# Substitutions in a minibinder against calpastatin

The target was calpastatin from Pseudomonadota.

Target sequence: MVRTTKEDITRFVIAQDPVYLEVVQELMSGRKASHWIWFIFPQLRQLGRSSTAHFFGIEDLEEAKRYLSYPLLASRLRGCCKLLLKHTDLSALQILGEVDSIKVRSSATLFGNAGDDPEVFHQVLDQFYEGRPCKLTIEALKRHSTG

Starting binder sequence: MRKLDEEDEVEYLAIMLEEMGFDYKRQLEENGTVSKEQIEAIVKKYIAKLNKFLKRMREQNAEYNRQ

This is the structural model for those sequences.
């Protein structure tokens, strides 16, 4: 097992590989049952407080774009969003719990601003969050955006 | 919790096939070739994962039907 750093995009692949099909199963069932939110639905580093949140935090919009340019990671993230969207009669709270529901909103907001094809991320915000993005994520992205 | 159906099975199978493809590609890149025994091990691993999914699907649907 190769040790990775918080600057190495492959840290997500290493964390995801042993559990990804369990993640798929939990999302398809409509009930998260194990601990994977930080590396499946990453958010900006500055929003997290724990060492795990820091390690899997996305540094900035540039890293979010690199995440989506990595085929495996992009496929997995978009796939997980599509699995969530199938639950037209459940809330994010019911699927994820309160804390992780907040993280998915933040993640969908971040990646909805990071790539050429943001539709699935906007759909997650529309279906589960009344189309309202994570304000902290938007504010952080504005601070890093200069004319 | 919802009842899982054939469409859900097809989607799980599609995801599993994609994951197997990534697993194969990584082994090819690491080793230059992939032996028959290595391919058999990949297939066995994902069959075990599929069987676990099908068992949990049956359990979830049984719980749903008892409501």
């Amino acid at each position: 097992m190769v040790r990775t750093t918080k600057e190495d995009i492959t840290r997500f692949v290493i964390a995801q590989d042993p559990v990804y099909l369990e993640v798929v199963q939990e999302l398809m069932s409509g009930r998260k049952a194990s601990h994977w939110i930080w590396f499946i639905f990453p958010q900006l580093r500055q929003l997290g407080r724990s060492s795990t949140a820091h390690f899997f935090g996305i540094e900035d919009l540039e890293e979010a774009k690199r995440y989506l340019s990595y085929p495996l990671l992009a496929s997995r993230l978009r796939g997980c969003c599509k699995l969530l969207l199938k639950h037209t009669d459940l809330s994010a709270l019911q699927i994820l719990g309160e804390v992780d529901s907040i993280k998915v909103r933040s993640s969908a907001t971040l990646f909805g601003n990071a790539g050429d094809d943001p539709e699935v991320f906007h759909q997650v915000l529309d279906q589960f969050y009344e189309g309202r993005p994570c304000k902290l994520t938007i504010e952080a992205l504005k601070r890093h955006s200069t004319g | 919790m919802r009842k899982l159906d054939e469409e859900d099975e097809v989607e799980y199978l599609a995801i599993m096939l994609e994951e197997m493809g990534f697993d194969y590609k990584r082994q090819l890149e690491e080793n230059g070739t992939v032996s028959k025994e290595q391919i058999e091990a990949i297939v066995k691993k994902y069959i075990a994962k599929l069987n676990k999914f099908l068992k949990r699907m049956r359990e979830q649907n049984a719980e749903y039907n008892r409501q």

All structures and binding effects described here were predicted by computation, and none was measured experimentally.

## The N-terminal loop and the helical faces

The first mutant changed binder Leu4 to Arg and Lys49 to Gln, and was predicted to bind far worse than the start. Gln49 lay against target Leu21 as lysine had, but Arg4 lost leucine's faint contact with target Met28, and binder Arg2 let go of target His87. The loop seemed the likelier cause, although the substitutions were not separated. The start remained the working design.

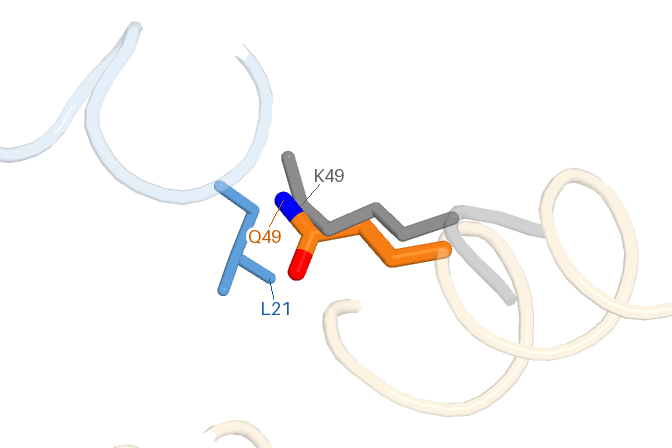
Binder Lys49 to Gln beside target Leu21, with the old side chain gray, the new one orange and the target blue. Throughout, dashed lines are the polar contacts of just the one model drawn; only those that persist from model to model count as bonds in the text.

Changing Tyr12 to Met and Ile15 to Gln in the binder's first helix weakened the modelled interaction. Met12 still reached target Val24 and Met28, but exchanged Leu21 for Gln25. Ile15 had nestled against target Val24 and Leu83, whereas Gln15 only grazed the surface, suggesting that a polar amide suited this nonpolar patch poorly.

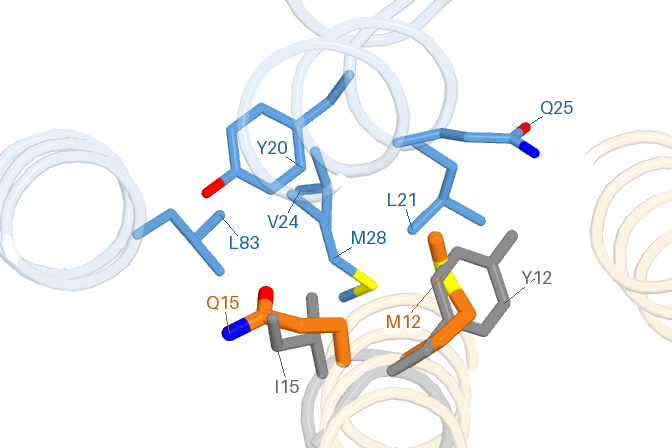
Binder Tyr12 to Met and Ile15 to Gln, with target Leu21, Val24, Met28 and Leu83.

Binder Arg26 to Asn had a large negative predicted effect. Arginine had formed a salt bridge with target Asp17, while the short, neutral asparagine made no lasting contact. The bridge apparently outweighed any repulsion from nearby target Arg76. Polar links to target Ser75, Lys86 and His87 also disappeared.

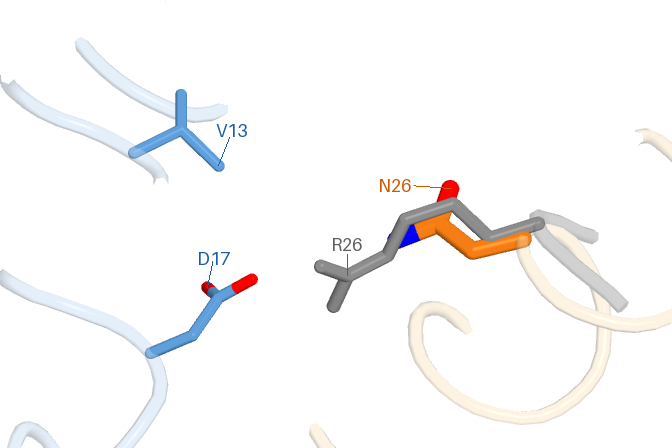
Binder Arg26 to Asn near target Val13 and Asp17.

A mutant combining binder Glu11 to Trp and Arg26 to Pro was predicted to bind far more weakly. It could not be placed reliably on the target, so its contacts were unknown. The charges that had paired with target Lys86 and Asp17 were gone, and proline may also have distorted the helix.

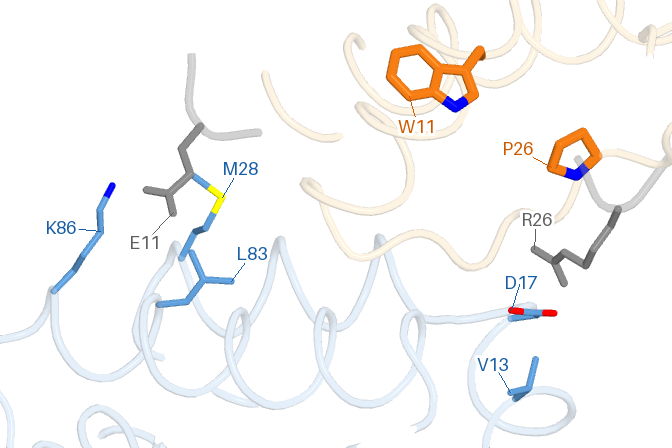
Binder Glu11 to Trp and Arg26 to Pro, laid onto the earlier pose near target Asp17, Met28 and Lys86.

In the binder's loop, Arg2 to Thr was predicted to weaken binding. Arginine had rested on target His87 and hydrogen bonded to it and to the Met28 backbone. Threonine bonded to the backbone of target Ser29 instead, and was probably too short to reach the histidine.

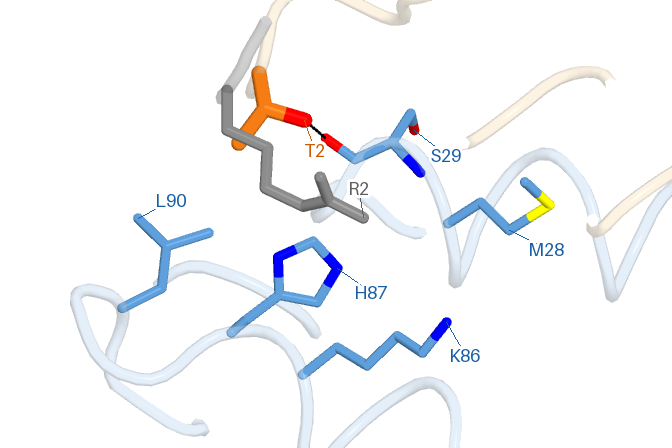
Binder Arg2 to Thr, with target Met28, Ser29 and His87.

With binder Leu4 to Ile, the modelled interaction became much weaker. Both isomers merely brushed target Met28, but the hydrogen bond from binder Arg2 to target His87 was lost. Branching nearer the backbone may have altered the loop, though the contacts did not explain so large an effect.

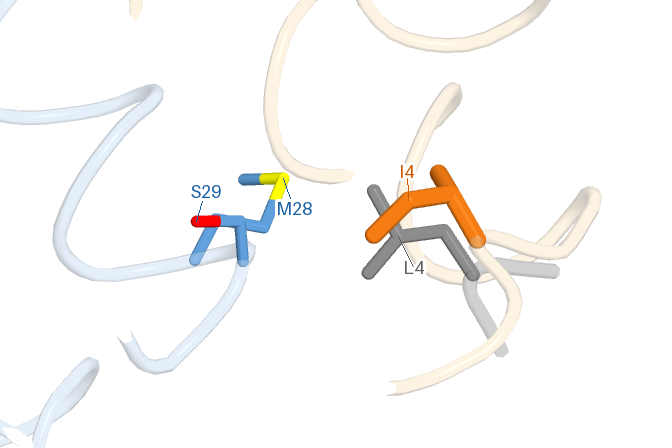
Binder Leu4 to Ile beside target Met28 and Ser29.

## The acidic and aromatic side chains

Binder Glu7 to Gln together with Glu19 to Trp was predicted to bind worse. Position 7 gave up only a marginal contact with target Lys86. Trp19 spread over target Asp17, Tyr20 and Arg76, but could not reproduce glutamate's salt bridge with Arg76, and neighbouring binder Glu18 lost its hydrogen bond to target Ser75.

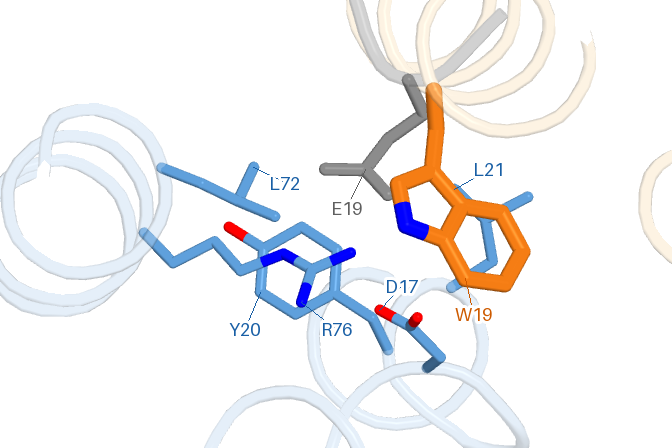
Binder Glu19 to Trp among target Asp17, Tyr20 and Arg76.

On the binder's second helix, Phe53 to Leu left predicted binding essentially unchanged and was not kept. Leucine stayed against target Gln25 and touched Leu21 in place of Met28, so an aromatic ring appeared dispensable here.

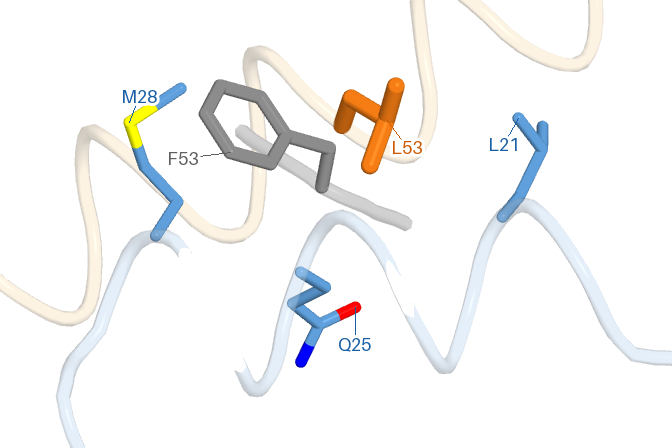
Binder Phe53 to Leu, with target Leu21, Gln25 and Met28.

Shortening binder Glu11 to Asp had a negative predicted effect. The salt bridge with target Lys86 survived, but packing against target Met28 did not. Glutamate's extra methylene thus seemed to contribute something that charge alone could not.

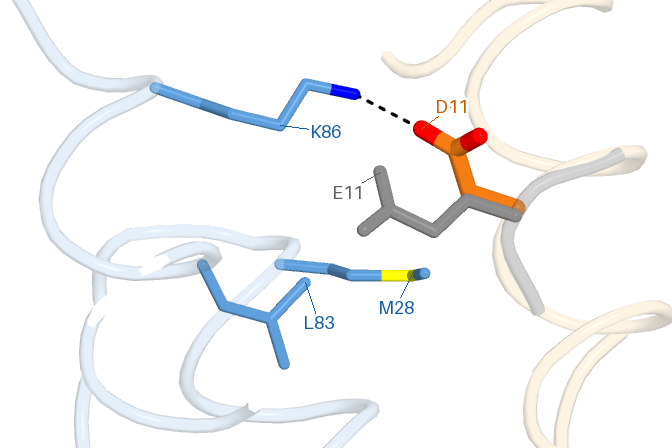
Binder Glu11 to Asp near target Met28, Leu83 and Lys86.

The modelled interaction weakened when binder Glu19 was changed to Tyr. Tyrosine kept the contact with target Tyr20 and replaced the salt bridge to Arg76 with a hydrogen bond. Binder Glu18 and Arg26 lost their links to target Ser75 and Asp17, respectively, suggesting that the bulky ring disturbed its neighbours.

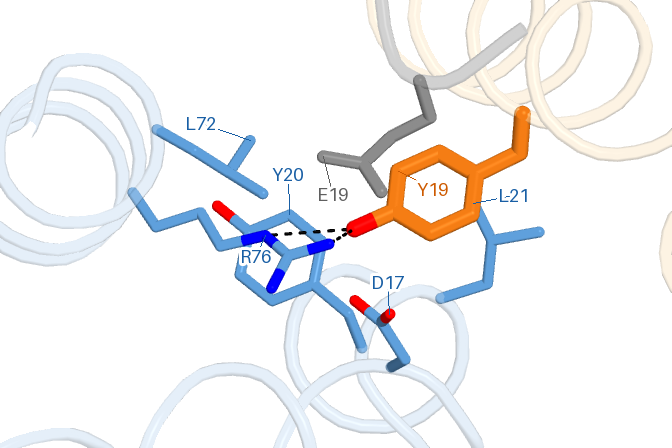
Binder Glu19 to Tyr, with target Asp17, Tyr20 and Arg76.

The mutant with binder Tyr12 to Phe was predicted to bind more tightly and became the working design. Phenylalanine covered target Leu21, Val24 and Met28 just as tyrosine had. No new contact explained the gain, but removing the hydroxyl may have made the ring easier to bury on this hydrophobic surface.

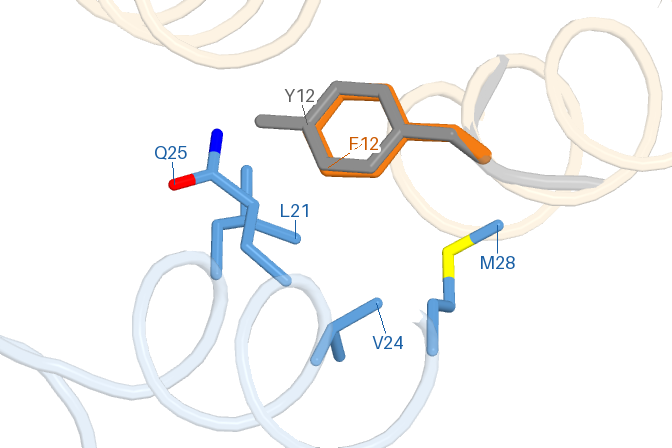
Binder Tyr12 to Phe against target Leu21, Val24, Gln25 and Met28.

## The polar rim and the chain ends

Binder Asp8 to Pro with Arg26 to Leu was predicted to bind far worse than the new working design. Pro8 scarcely reached target Met28, on which aspartate had rested, and Leu26 could not pair with target Asp17. The missing salt bridge fitted the earlier results at position 26, although proline may have added a cost.

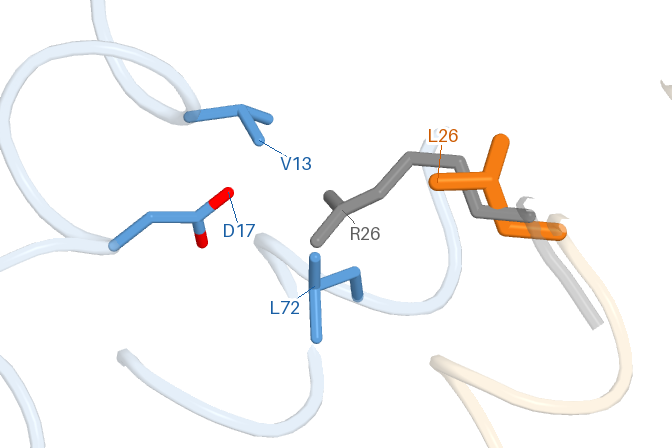
Binder Arg26 to Leu near target Val13, Asp17 and Leu72.

Pairing binder Glu19 to Tyr with Arg56 to Ser greatly weakened the modelled interaction. Tyr19 again offered target Arg76 a hydrogen bond instead of a salt bridge. Ser56 lost arginine's salt bridge with target Glu22 and its hydrogen bond to Gln25. Binder Phe12 and Ile15 also lost packing, so the damage seemed to extend into the hydrophobic centre.

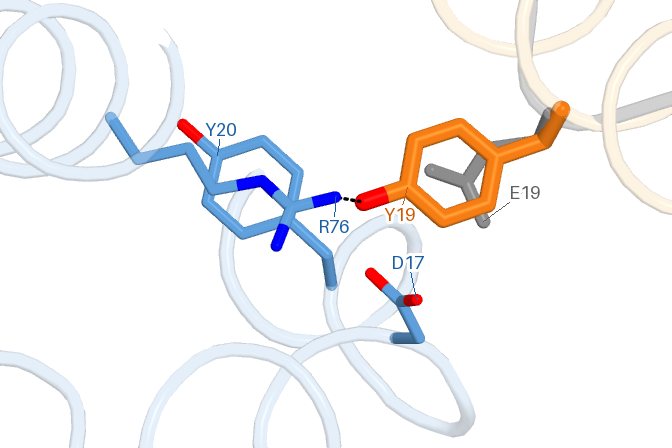
Binder Glu19 to Tyr near target Asp17, Tyr20 and Arg76, with the old binder laid onto the new pose.

Binder Arg2 to Lys and Glu19 to Gln had a positive predicted effect, and both joined the working design. Lys2 still leaned on target His87, though without arginine's hydrogen bonds. Gln19 stayed against target Tyr20 and traded the Arg76 salt bridge for a hydrogen bond, with little change in size. Binder Met1 and Gln60 gained interactions with target Arg31 and Ser29, respectively. Neither substitution could be credited alone.

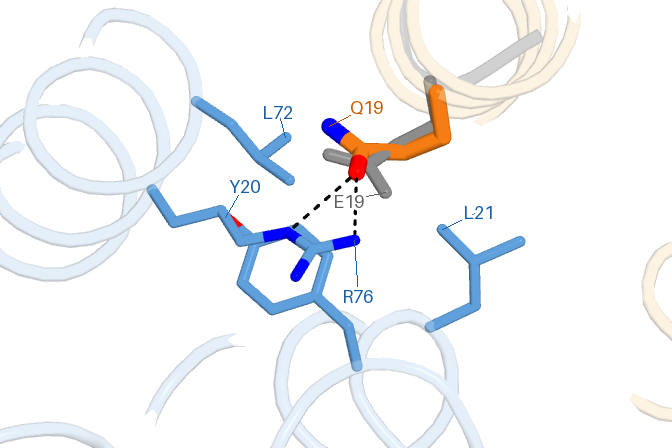
Binder Glu19 to Gln beside target Tyr20, Leu72 and Arg76.

Changing binder Met1 to Asp and Leu4 to Tyr was predicted to weaken binding. Tyr4 pressed on target Met28 and Ser29 more fully than leucine had, but Asp1 lost methionine's contact with target Arg31 and formed no salt bridge in return. Binder Gln60 also lost its hydrogen bond to target Ser29. The added packing apparently did not compensate.

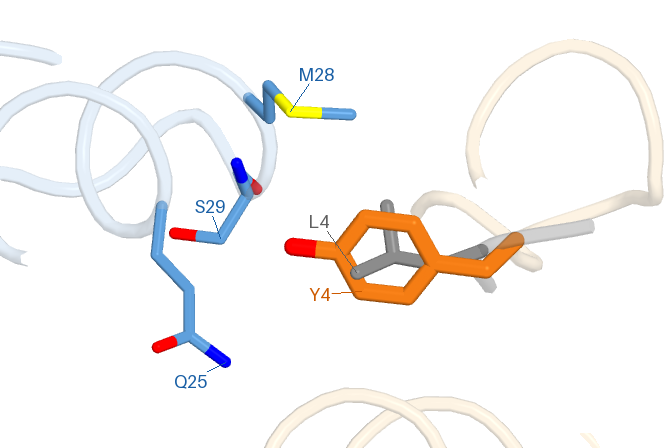
Binder Leu4 to Tyr, with target Gln25, Met28 and Ser29.

With binder Arg56 to Gly and Gln60 to Asn, the modelled interaction grew stronger, and both were carried forward. Gly56 replaced side-chain packing on target Gln25 with a backbone hydrogen bond, while Asn60 lost the hydrogen bond to target Ser29. Binder Lys2 and Leu4 settled against that serine, and Leu4 also against target Met28. The smaller residues may jointly have allowed a closer approach.

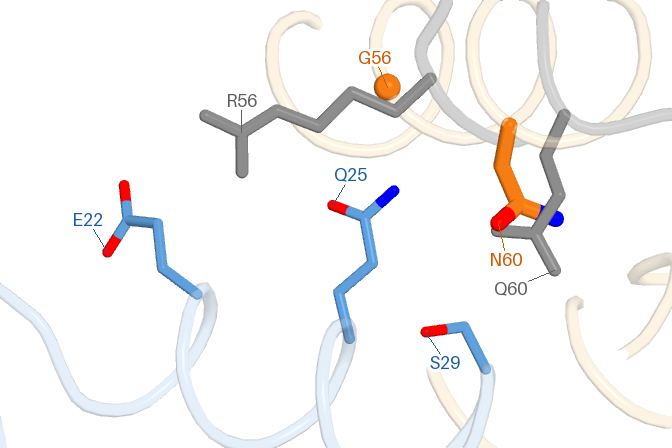
Binder Arg56 to Gly and Gln60 to Asn, facing target Glu22, Gln25 and Ser29.

Binder Met16 to Ala with Asn65 to Asp made no appreciable difference to predicted binding, and the working design was retained. Alanine gave up most of methionine's contact with target Leu21, perhaps offset by new packing of binder Glu11 on target Lys86. Position 65 stayed out of contact.

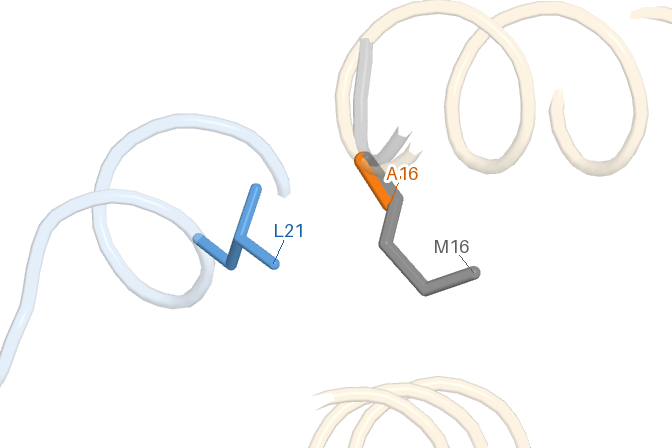
Binder Met16 to Ala beside target Leu21.

The predicted effect of binder Asp5 to Thr and Ala62 to Glu was neutral, and neither was adopted. These positions made no persistent contact with the target before or after, which probably explained their tolerance.

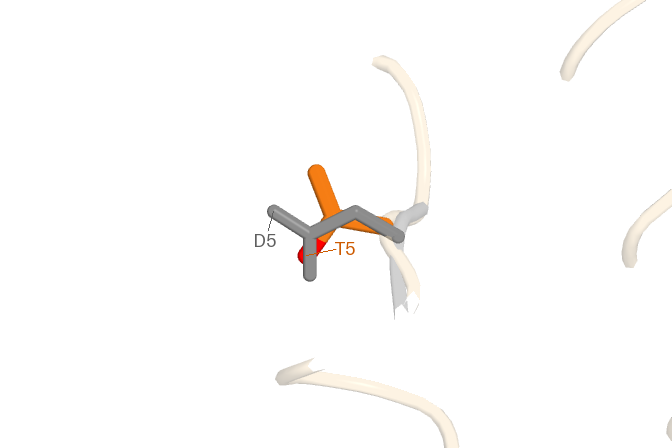
Binder Asp5 to Thr, with no target residue near enough to be drawn.

## The whole interface

The best design carried Arg2 to Lys, Tyr12 to Phe, Glu19 to Gln, Arg56 to Gly and Gln60 to Asn. Its interface was modelled with confidence, and it was predicted to bind far better than the start.

Final binder sequence: MKKLDEEDEVEFLAIMLEQMGFDYKRQLEENGTVSKEQIEAIVKKYIAKLNKFLKGMRENNAEYNRQ

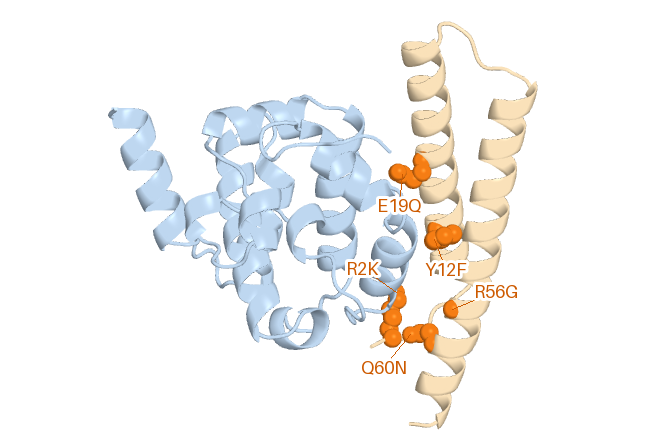
The final complex, with the target pale blue, the binder pale orange and side chains differing from the start as orange spheres.

The predictions favored a hydrophobic centre, with binder Phe12 and Ile15 covering target Leu21, Val24, Met28 and Leu83. Around it they favored long charged side chains: binder Arg26 for target Asp17, and binder Glu11 for target Lys86. Binder Glu18 and Phe22 also contacted target Ser75 and Leu72, respectively, but were never varied.

Binder position 19 suited a medium-sized polar residue facing target Arg76, and position 2 a long basic one reaching target His87. Leucine fared best at binder position 4. Gly56 and Asn60 were favored as a pair, though small size was no guarantee, since Ser56 fared poorly alongside Tyr19.

The predictions argued against replacing binder Arg26 or Leu4, shortening the side chains at positions 2 and 11, or placing an aromatic ring at 19. Less certainly, because they appeared only in double mutants, they also disfavored a polar residue at 15 and proline in the first helix.